Nanobody variants against a Verrucomicrobiota methyltransferase DNA binding domain protein

The target is a methylated-DNA-[protein]-cysteine S-methyltransferase DNA binding domain-containing protein from Verrucomicrobiota.

Target sequence: MAKAPSKAFTRIRAEVIRLVGLIPEGKFTTYGSIAVHMNVVARHVATVMSHLTLEESKALPWHRVVSADARISPNMNPETAKKQRRRLKAEGMKINAEGYIQNTDEHFHVVGPRREIRWSEVKDEA

Starting nanobody, numbered sequentially: QVQLVESGGGLVQPGRSLRLSCAASGYTLSDKNVAWYRQAPGKQRELVASILSNGGTIYADSVKGRFTISRDNGKNTVYLQMNSLKPEDTAVYYCNVNDVRYWGQGTQVTVSS

Predicted starting complex, target first:
């Protein structure tokens, strides 16, 4: 622990956690959707999600974030994938044998809301 | 080496239709989750519609029933059919494979009476 995370990573982490916490029961989103919303690469979102603390994992609906194509990742730890499937199904989502969520338009959460941004009158010198 | 090229935009009157195209070079779209976004001046980019590789679709509430996303894998192209256009649909439209590193130039849609 010789070095603190960058300010950029700290802000990315905080915003990912906030956005995931807003996903309602019965809804899902994807790593890619969060990433595009935040203007970051999906790997950054995945890194945050894979390094949640135990307390964060208990408090956040991490199971509502799935991989591309609305799929429980086939590369995920099998026990974690089983838990994710069980929780999503308990929330009313149908998931096929290969891990794809069905009726995606019914269950998809459009990422947001964005934080309100205060415009600054920066360098309007014309 | 991914390139996405949006086309089909233009200036139209309210109530008219446009069909946007998203063509890719350097890779195949059929196994990708492809989305249309739009950005109006002074606003944040927003999701309009997505089509998943398994054919599932997603629409923003503001466009449901008016816009249709579709895919033609034979042409490696994703389309956005925009019907009943309104002035609030005015924006630059972009397609993306959920990777912020690969935005095209977009295509301008202007709906004006």
């Amino acid at each position: 622990m010789a070095k603190a995370p960058s300010k950029a990573f700290t802000r990315i982490r905080a915003e990912v956690i906030r956005l995931v916490g807003l996903i309602p029961e019965g809804k899902f989103t994807t790593y890619g959707s969060i990433a595009v919303h935040m203007n970051v690469v999906a790997r950054h979102v995945a890194t945050v999600m894979s390094h949640l603390t135990l307390e964060e994992s208990k408090a956040l609906p991490w199971h509502r974030v799935v991989s591309a194509d609305a799929r429980i990742s086939p590369n995920m730890n099998p026990e974690t994938a089983k838990k994710q499937r069980r929780r999503l199904k308990a929330e009313g989502m149908k998931i096929n044998a290969e891990g794809y969520i069905q009726n995606t338009d019914e269950h998809f959460h459009v990422v947001g809301p964005r934080r309100e941004i205060r415009w600054s009158e920066v360098k309007d010198e014309a | 080496q991914v390139q996405l090229v949006e086309s089909g935009g233009g200036l139209v009157q309210p109530g008219r239709s446009l069909r946007l195209s998203c063509a890719a070079s350097g890779y195949t779209l059929s196994d990708k989750n492809v989305a249309w976004y739009r950005q109006a001046p002074g606003k944040q980019r927003e999701l309009v519609a997505s089509i998943l590789s398994n054919g599932g679709t997603i629409y923003a509430d503001s466009v449901k029933g008016r816009f249709t996303i579709s895919r033609d894998n034979g042409k490696n192209t994703v389309y956005l059919q925009m019907n009943s256009l309104k002035p609030e649909d005015t924006a630059v439209y972009y397609c993306n494979v959920n990777d912020v590193r690969y935005w095209g130039q977009g295509t301008q849609v202007t709906v004006s009476s």

All structures and outcomes here are computed rather than measured, and may not reflect real binding.

Relative to the starting design, mutating lysine 32 to arginine in CDR1 makes the predicted interaction weaker. Lys32 has no consistent contact with the target, yet with arginine the binder cannot be placed reliably. The contacts do not explain this.

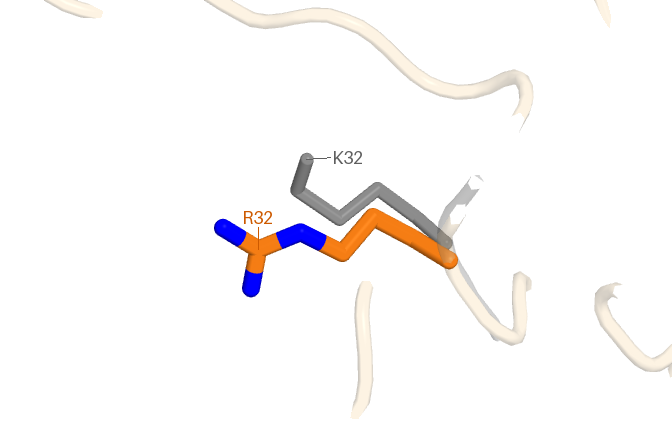
Binder lysine 32 to arginine, with no target residue near enough to draw; close-ups show old side chains in gray, new ones in orange and target residues in blue. In every panel, a dashed line is a polar contact in that particular model; the text follows the consensus of the predictions, so the two can differ.

Changing asparagine 33 to glutamate, also in CDR1, is expected to boost affinity greatly. Asn33 only grazes the target's Asp69, whereas glutamate hydrogen bonds to the backbone of that loop residue. The longer reach may secure a bond worth more than the cost of bringing like charges together. This variant becomes the baseline.

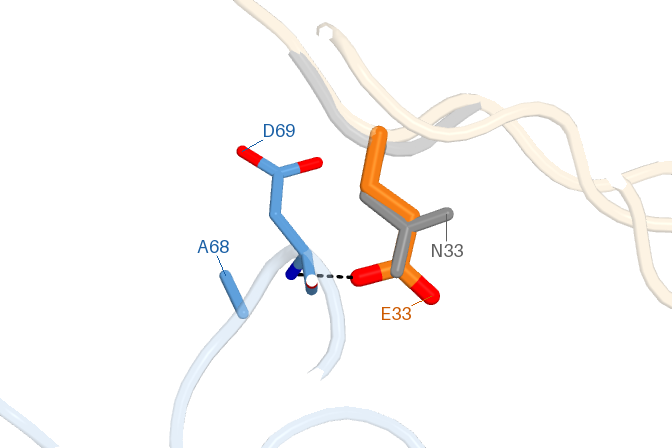
Asparagine 33 to glutamate, with target Ala68 and Asp69.

With tyrosine 59 to serine in CDR2, predicted binding weakens. The backbone hydrogen bond to the target's Asp105 survives, but the binder's Glu33 trades Asp69 for the target's Thr30 and Ser33, and its Leu52 also leaves Asp69. The ring may help position the binder indirectly, and Tyr59 stays.

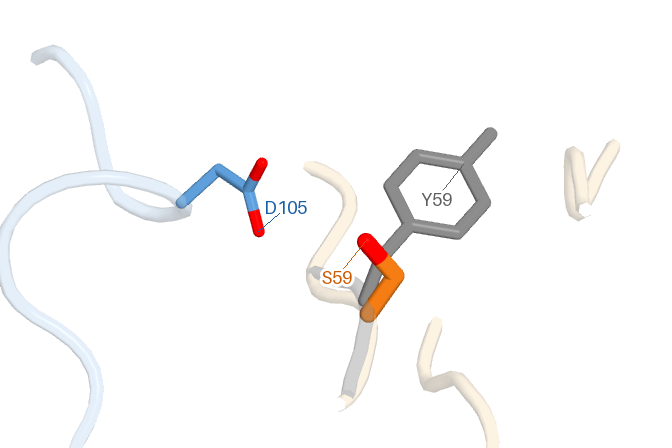
Tyrosine 59 to serine, with target Asp105.

Taken on its own, valine 100 to glutamate in CDR3 appears to strongly disfavor binding in the model. Valine rests against the target's Val36, Asn39, Val40 and Val41, while the glutamate variant has no dependable pose. A charge is probably ill suited to this largely nonpolar patch.

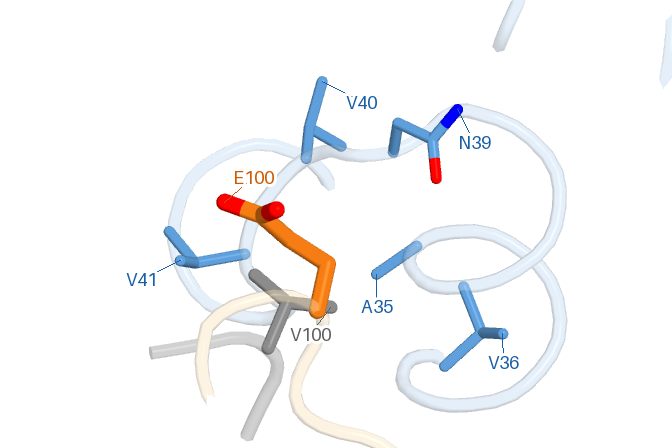
Valine 100 to glutamate, with target Ala35, Val36, Asn39, Val40 and Val41.

Predicted binding with glycine 56 to phenylalanine in CDR2 worsens sharply. Glycine just brushes the target's Thr104, and adding the ring leaves the complex uncertain. There may be little room here, or the loop may need a backbone shape that glycine adopts most easily.

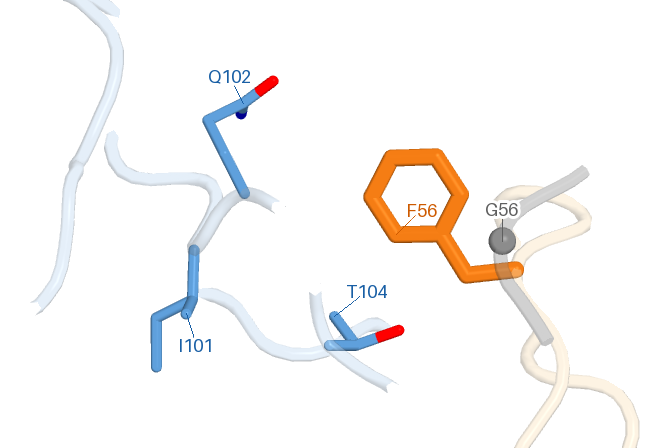
Glycine 56 to phenylalanine, with target Ile101, Gln102 and Thr104.

Against the baseline, aspartate 99 to serine in CDR3 makes the modelled interaction much weaker. Asp99 has only marginal contact with the target's Val36, but without it no clear binding arrangement emerges. So light a contact does not account for the loss, though aspartate might help shape the loop.

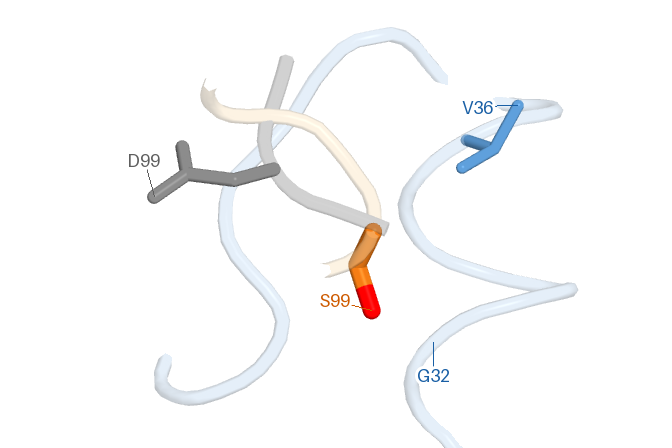
Aspartate 99 to serine, with target Gly32 and Val36.

Incorporating asparagine 98 to leucine in CDR3 is expected to reduce affinity considerably. Asparagine lies against Gly32 and Val36 on a target helix, and the leucine variant cannot be docked with confidence. Although that surface is nonpolar, the shape or hydrogen bonding of the amide seems to matter more than added hydrophobicity.

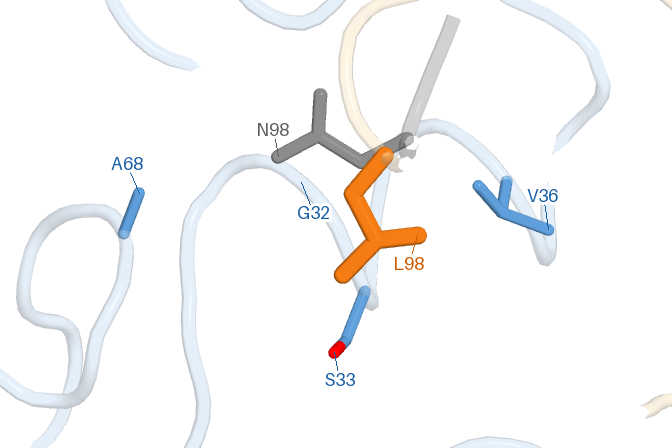
Asparagine 98 to leucine, with target Gly32, Ser33, Val36 and Ala68.

With asparagine 54 to threonine in CDR2, predicted binding improves. Asparagine scarcely reaches the target's Tyr100, while threonine packs against it, plausibly because a methyl-bearing side chain suits the aromatic ring. The gain comes despite framework Leu47 losing touch with the target's Val110. The baseline now carries both Glu33 and Thr54.

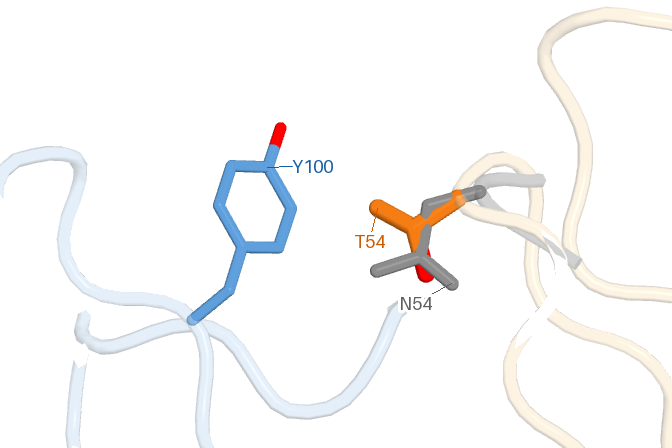
Asparagine 54 to threonine, with target Tyr100.

By itself, valine 100 to tryptophan appears to heavily disfavor modelled binding. Tryptophan keeps contact with the target's Asn39 and Val40, reaches Val41 and hydrogen bonds to the Val40 backbone, while framework Arg45 gains a bond to Asn39. However, it gives up the target's Val36. The new contacts apparently cannot replace the compact fit of valine.

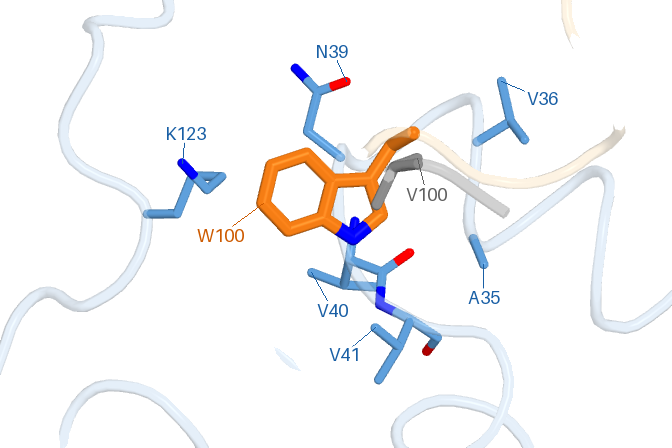
Valine 100 to tryptophan, with target Ala35, Val36, Asn39, Val40, Val41 and Lys123.

Computed binding with leucine 52 to lysine in CDR2 worsens markedly. Leucine sits against the target's Asp69 and Thr104, and lysine yields no trustworthy pose. The nearby acid might seem to invite a positive charge, but the position more likely needs nonpolar packing.

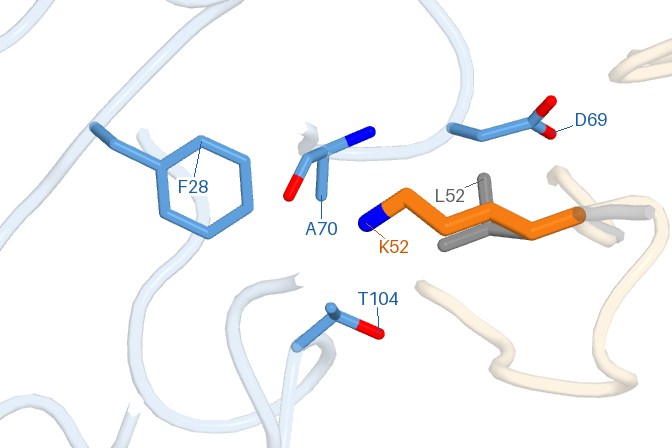
Leucine 52 to lysine, overlaid on the earlier pose, with target Phe28, Asp69, Ala70 and Thr104.

Compared with the baseline, valine 100 to leucine makes the predicted interaction far weaker. Leucine holds none of valine's contacts with the target's Val36, Asn39 and Val40, and the binder's Asn98 also comes away from Gly32 and Val36. Together with glutamate and tryptophan, this suggests that the site needs valine's short, branched shape as well as its hydrophobicity.

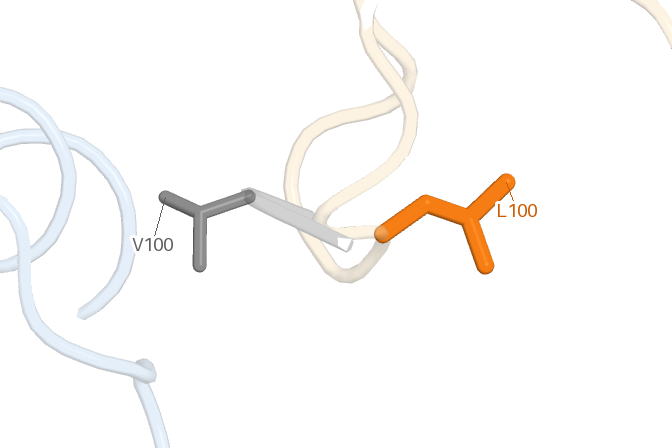
Valine 100 to leucine, with the old binder overlaid on the new pose and no target residue near enough to draw.

Introducing isoleucine 58 to threonine in CDR2 is predicted to lower affinity substantially. Isoleucine spans the target's Thr104 and Phe108, whereas threonine keeps only Phe108. Framework Leu47 regains the target's Val110, but that does not compensate. The smaller, more polar side chain probably covers this surface too poorly.

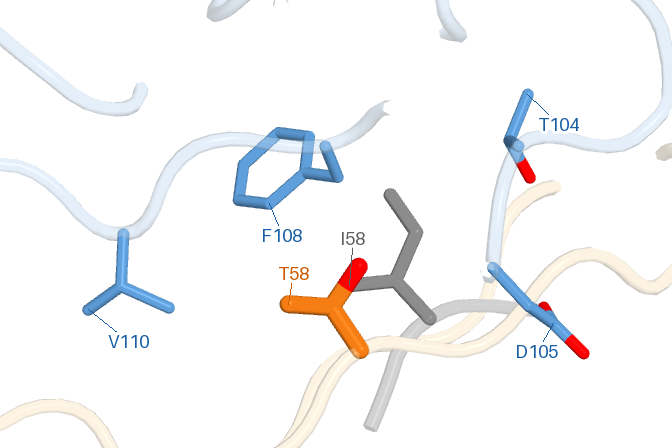
Isoleucine 58 to threonine, with target Thr104, Asp105, Phe108 and Val110.

With asparagine 98 to aspartate, modelled binding weakens greatly. Contact with the target's Gly32 and Val36 disappears, the binder's Val100 leaves Asn39 and Val40, and framework Lys64 loses its salt bridge to the target's Asp105, although framework Arg45 picks up Val36. Since the shape hardly changes, the new charge or the missing hydrogen bond donor is the likely cause.

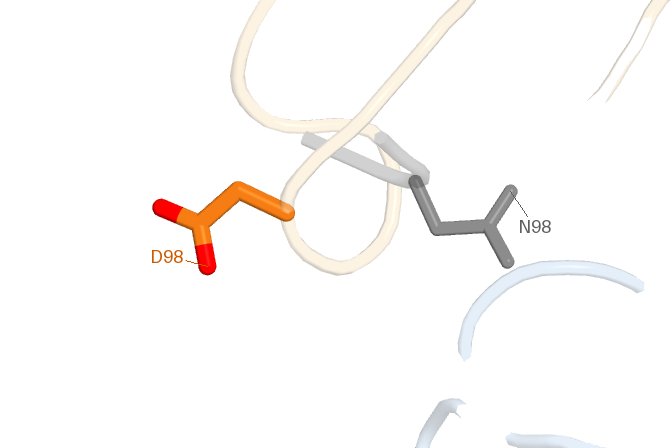
Asparagine 98 to aspartate, with the old binder overlaid on the new pose and no target residue near enough to draw.

On its own, asparagine 98 to serine appears to strongly disfavor binding in the prediction. Serine makes no lasting target contact, the binder shifts, and its Val100 loses the target's Val36, Asn39 and Val40. With leucine, aspartate and serine all faring poorly, asparagine's combination of size and neutral polarity seems to keep CDR3 seated.

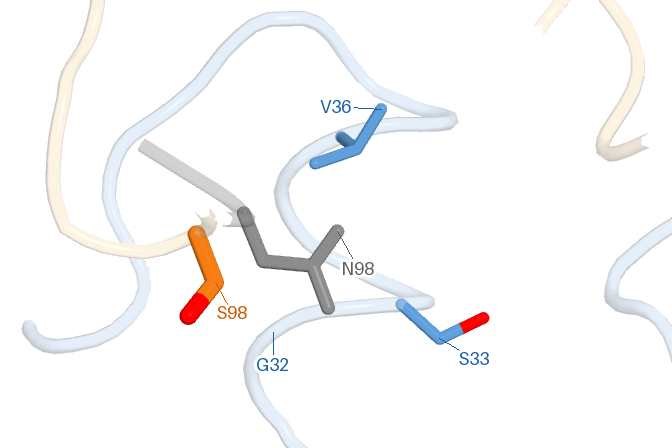
Asparagine 98 to serine, with target Gly32, Ser33 and Val36.

Predicted binding with serine 53 to glutamate in CDR2 worsens steeply. Serine hydrogen bonds to the target's Asp69 through both backbone and side chain, and the glutamate variant finds no well-defined pose. Replacing a small donor with a longer acid probably brings both crowding and repulsion.

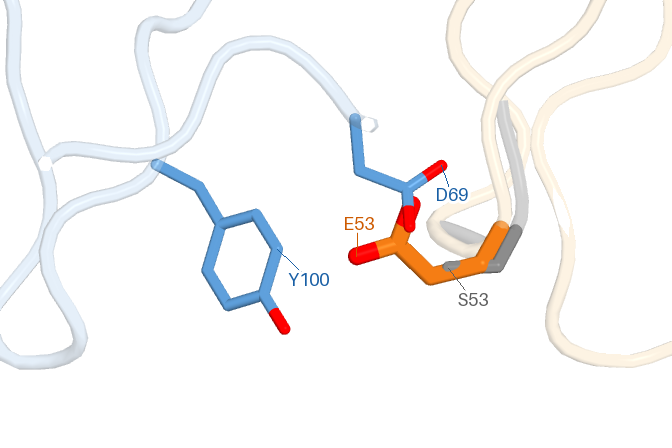
Serine 53 to glutamate, overlaid on the earlier pose, with target Asp69 and Tyr100.

Relative to the baseline, serine 53 to asparagine makes the computed interaction much weaker. Asparagine preserves the hydrogen bonds to the target's Asp69 and even packs against it, so the contacts offer no explanation. That both replacements are larger than serine hints at a size limit.

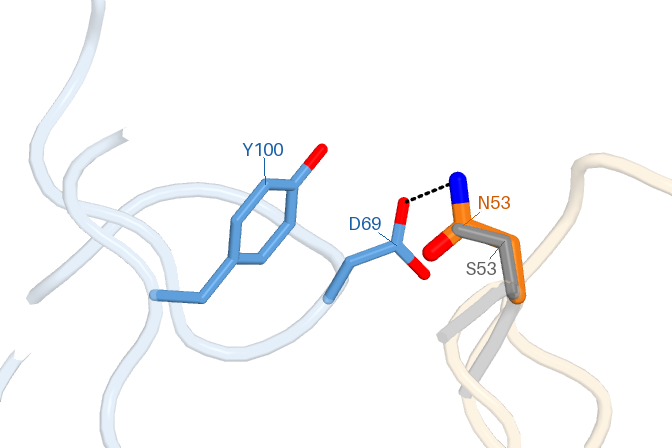
Serine 53 to asparagine, with target Asp69 and Tyr100.

Incorporating glutamate 33 to arginine is expected to cut affinity sharply. Glutamate bonds to the backbone of the target's Asp69, and arginine leaves the binder without a reliable placement, despite removing the like-charge pairing. A backbone NH needs an acceptor, which glutamate supplies and arginine's side chain cannot, so that bond may count for more than opposite charges.

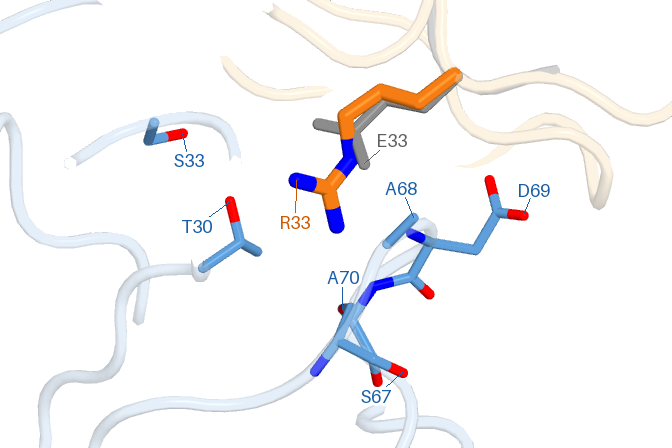
Glutamate 33 to arginine, overlaid on the earlier pose, with target Thr30, Ser33, Ser67, Ala68, Asp69 and Ala70.

With glycine 56 to histidine, predicted binding weakens severely. Where glycine merely skims the target's Thr104, histidine packs against Gln102 and Thr104 and hydrogen bonds to the Gln102 backbone. However, the binder's Thr57 loses its backbone-to-backbone bond with the target's Asp105. As with phenylalanine, a ring here seems to disturb how CDR2 lies on the target.

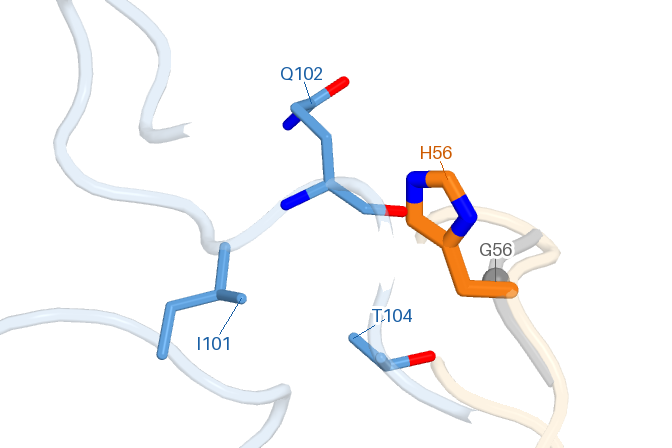
Glycine 56 to histidine, with target Ile101, Gln102 and Thr104.

The best design overall carries asparagine 33 to glutamate and asparagine 54 to threonine. It is predicted to bind far better than the starting nanobody, with a confidently modelled interface.

Final sequence: QVQLVESGGGLVQPGRSLRLSCAASGYTLSDKEVAWYRQAPGKQRELVASILSTGGTIYADSVKGRFTISRDNGKNTVYLQMNSLKPEDTAVYYCNVNDVRYWGQGTQVTVSS

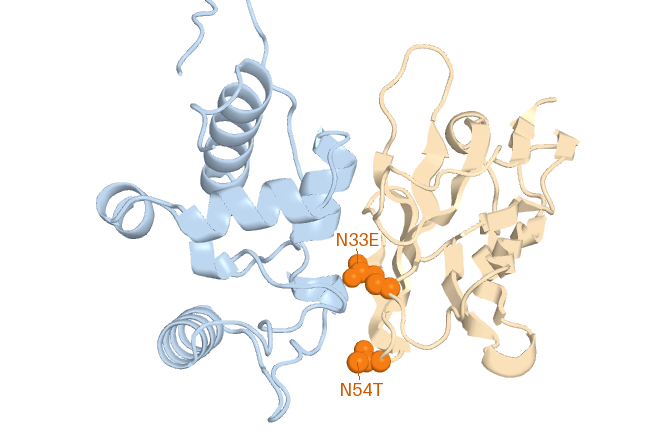
The final complex, with the target in pale blue, the binder in pale orange and the mutated side chains as orange spheres.

Around the target's Asp69, the predictions favor a binder with a long hydrogen bond acceptor at Glu33, a nonpolar side chain at Leu52 and a small donor at Ser53, with Thr54 against the target's Tyr100 nearby. Along the target's Thr104, Asp105 and Phe108, they favor keeping Gly56, the backbone bonds of Thr57 and Tyr59, the Tyr59 ring and the hydrophobic bulk of Ile58. On the target's surface from Gly32 to Val41, they favor a neutral amide at Asn98 and a compact hydrophobe at Val100. Framework Tyr37, Gln44, Leu47, Lys64 and Trp103, along with CDR3 Arg101, also contact the target but are untested.

The predictions argue against positive charges aimed at the target's Asp69 from binder positions 33 or 52, acids at 53, 98 or 100, and larger side chains at 53, 56 or 100, even when these add contacts. They also favor retaining the binder's Lys32 and Asp99, which make little or no contact with the target.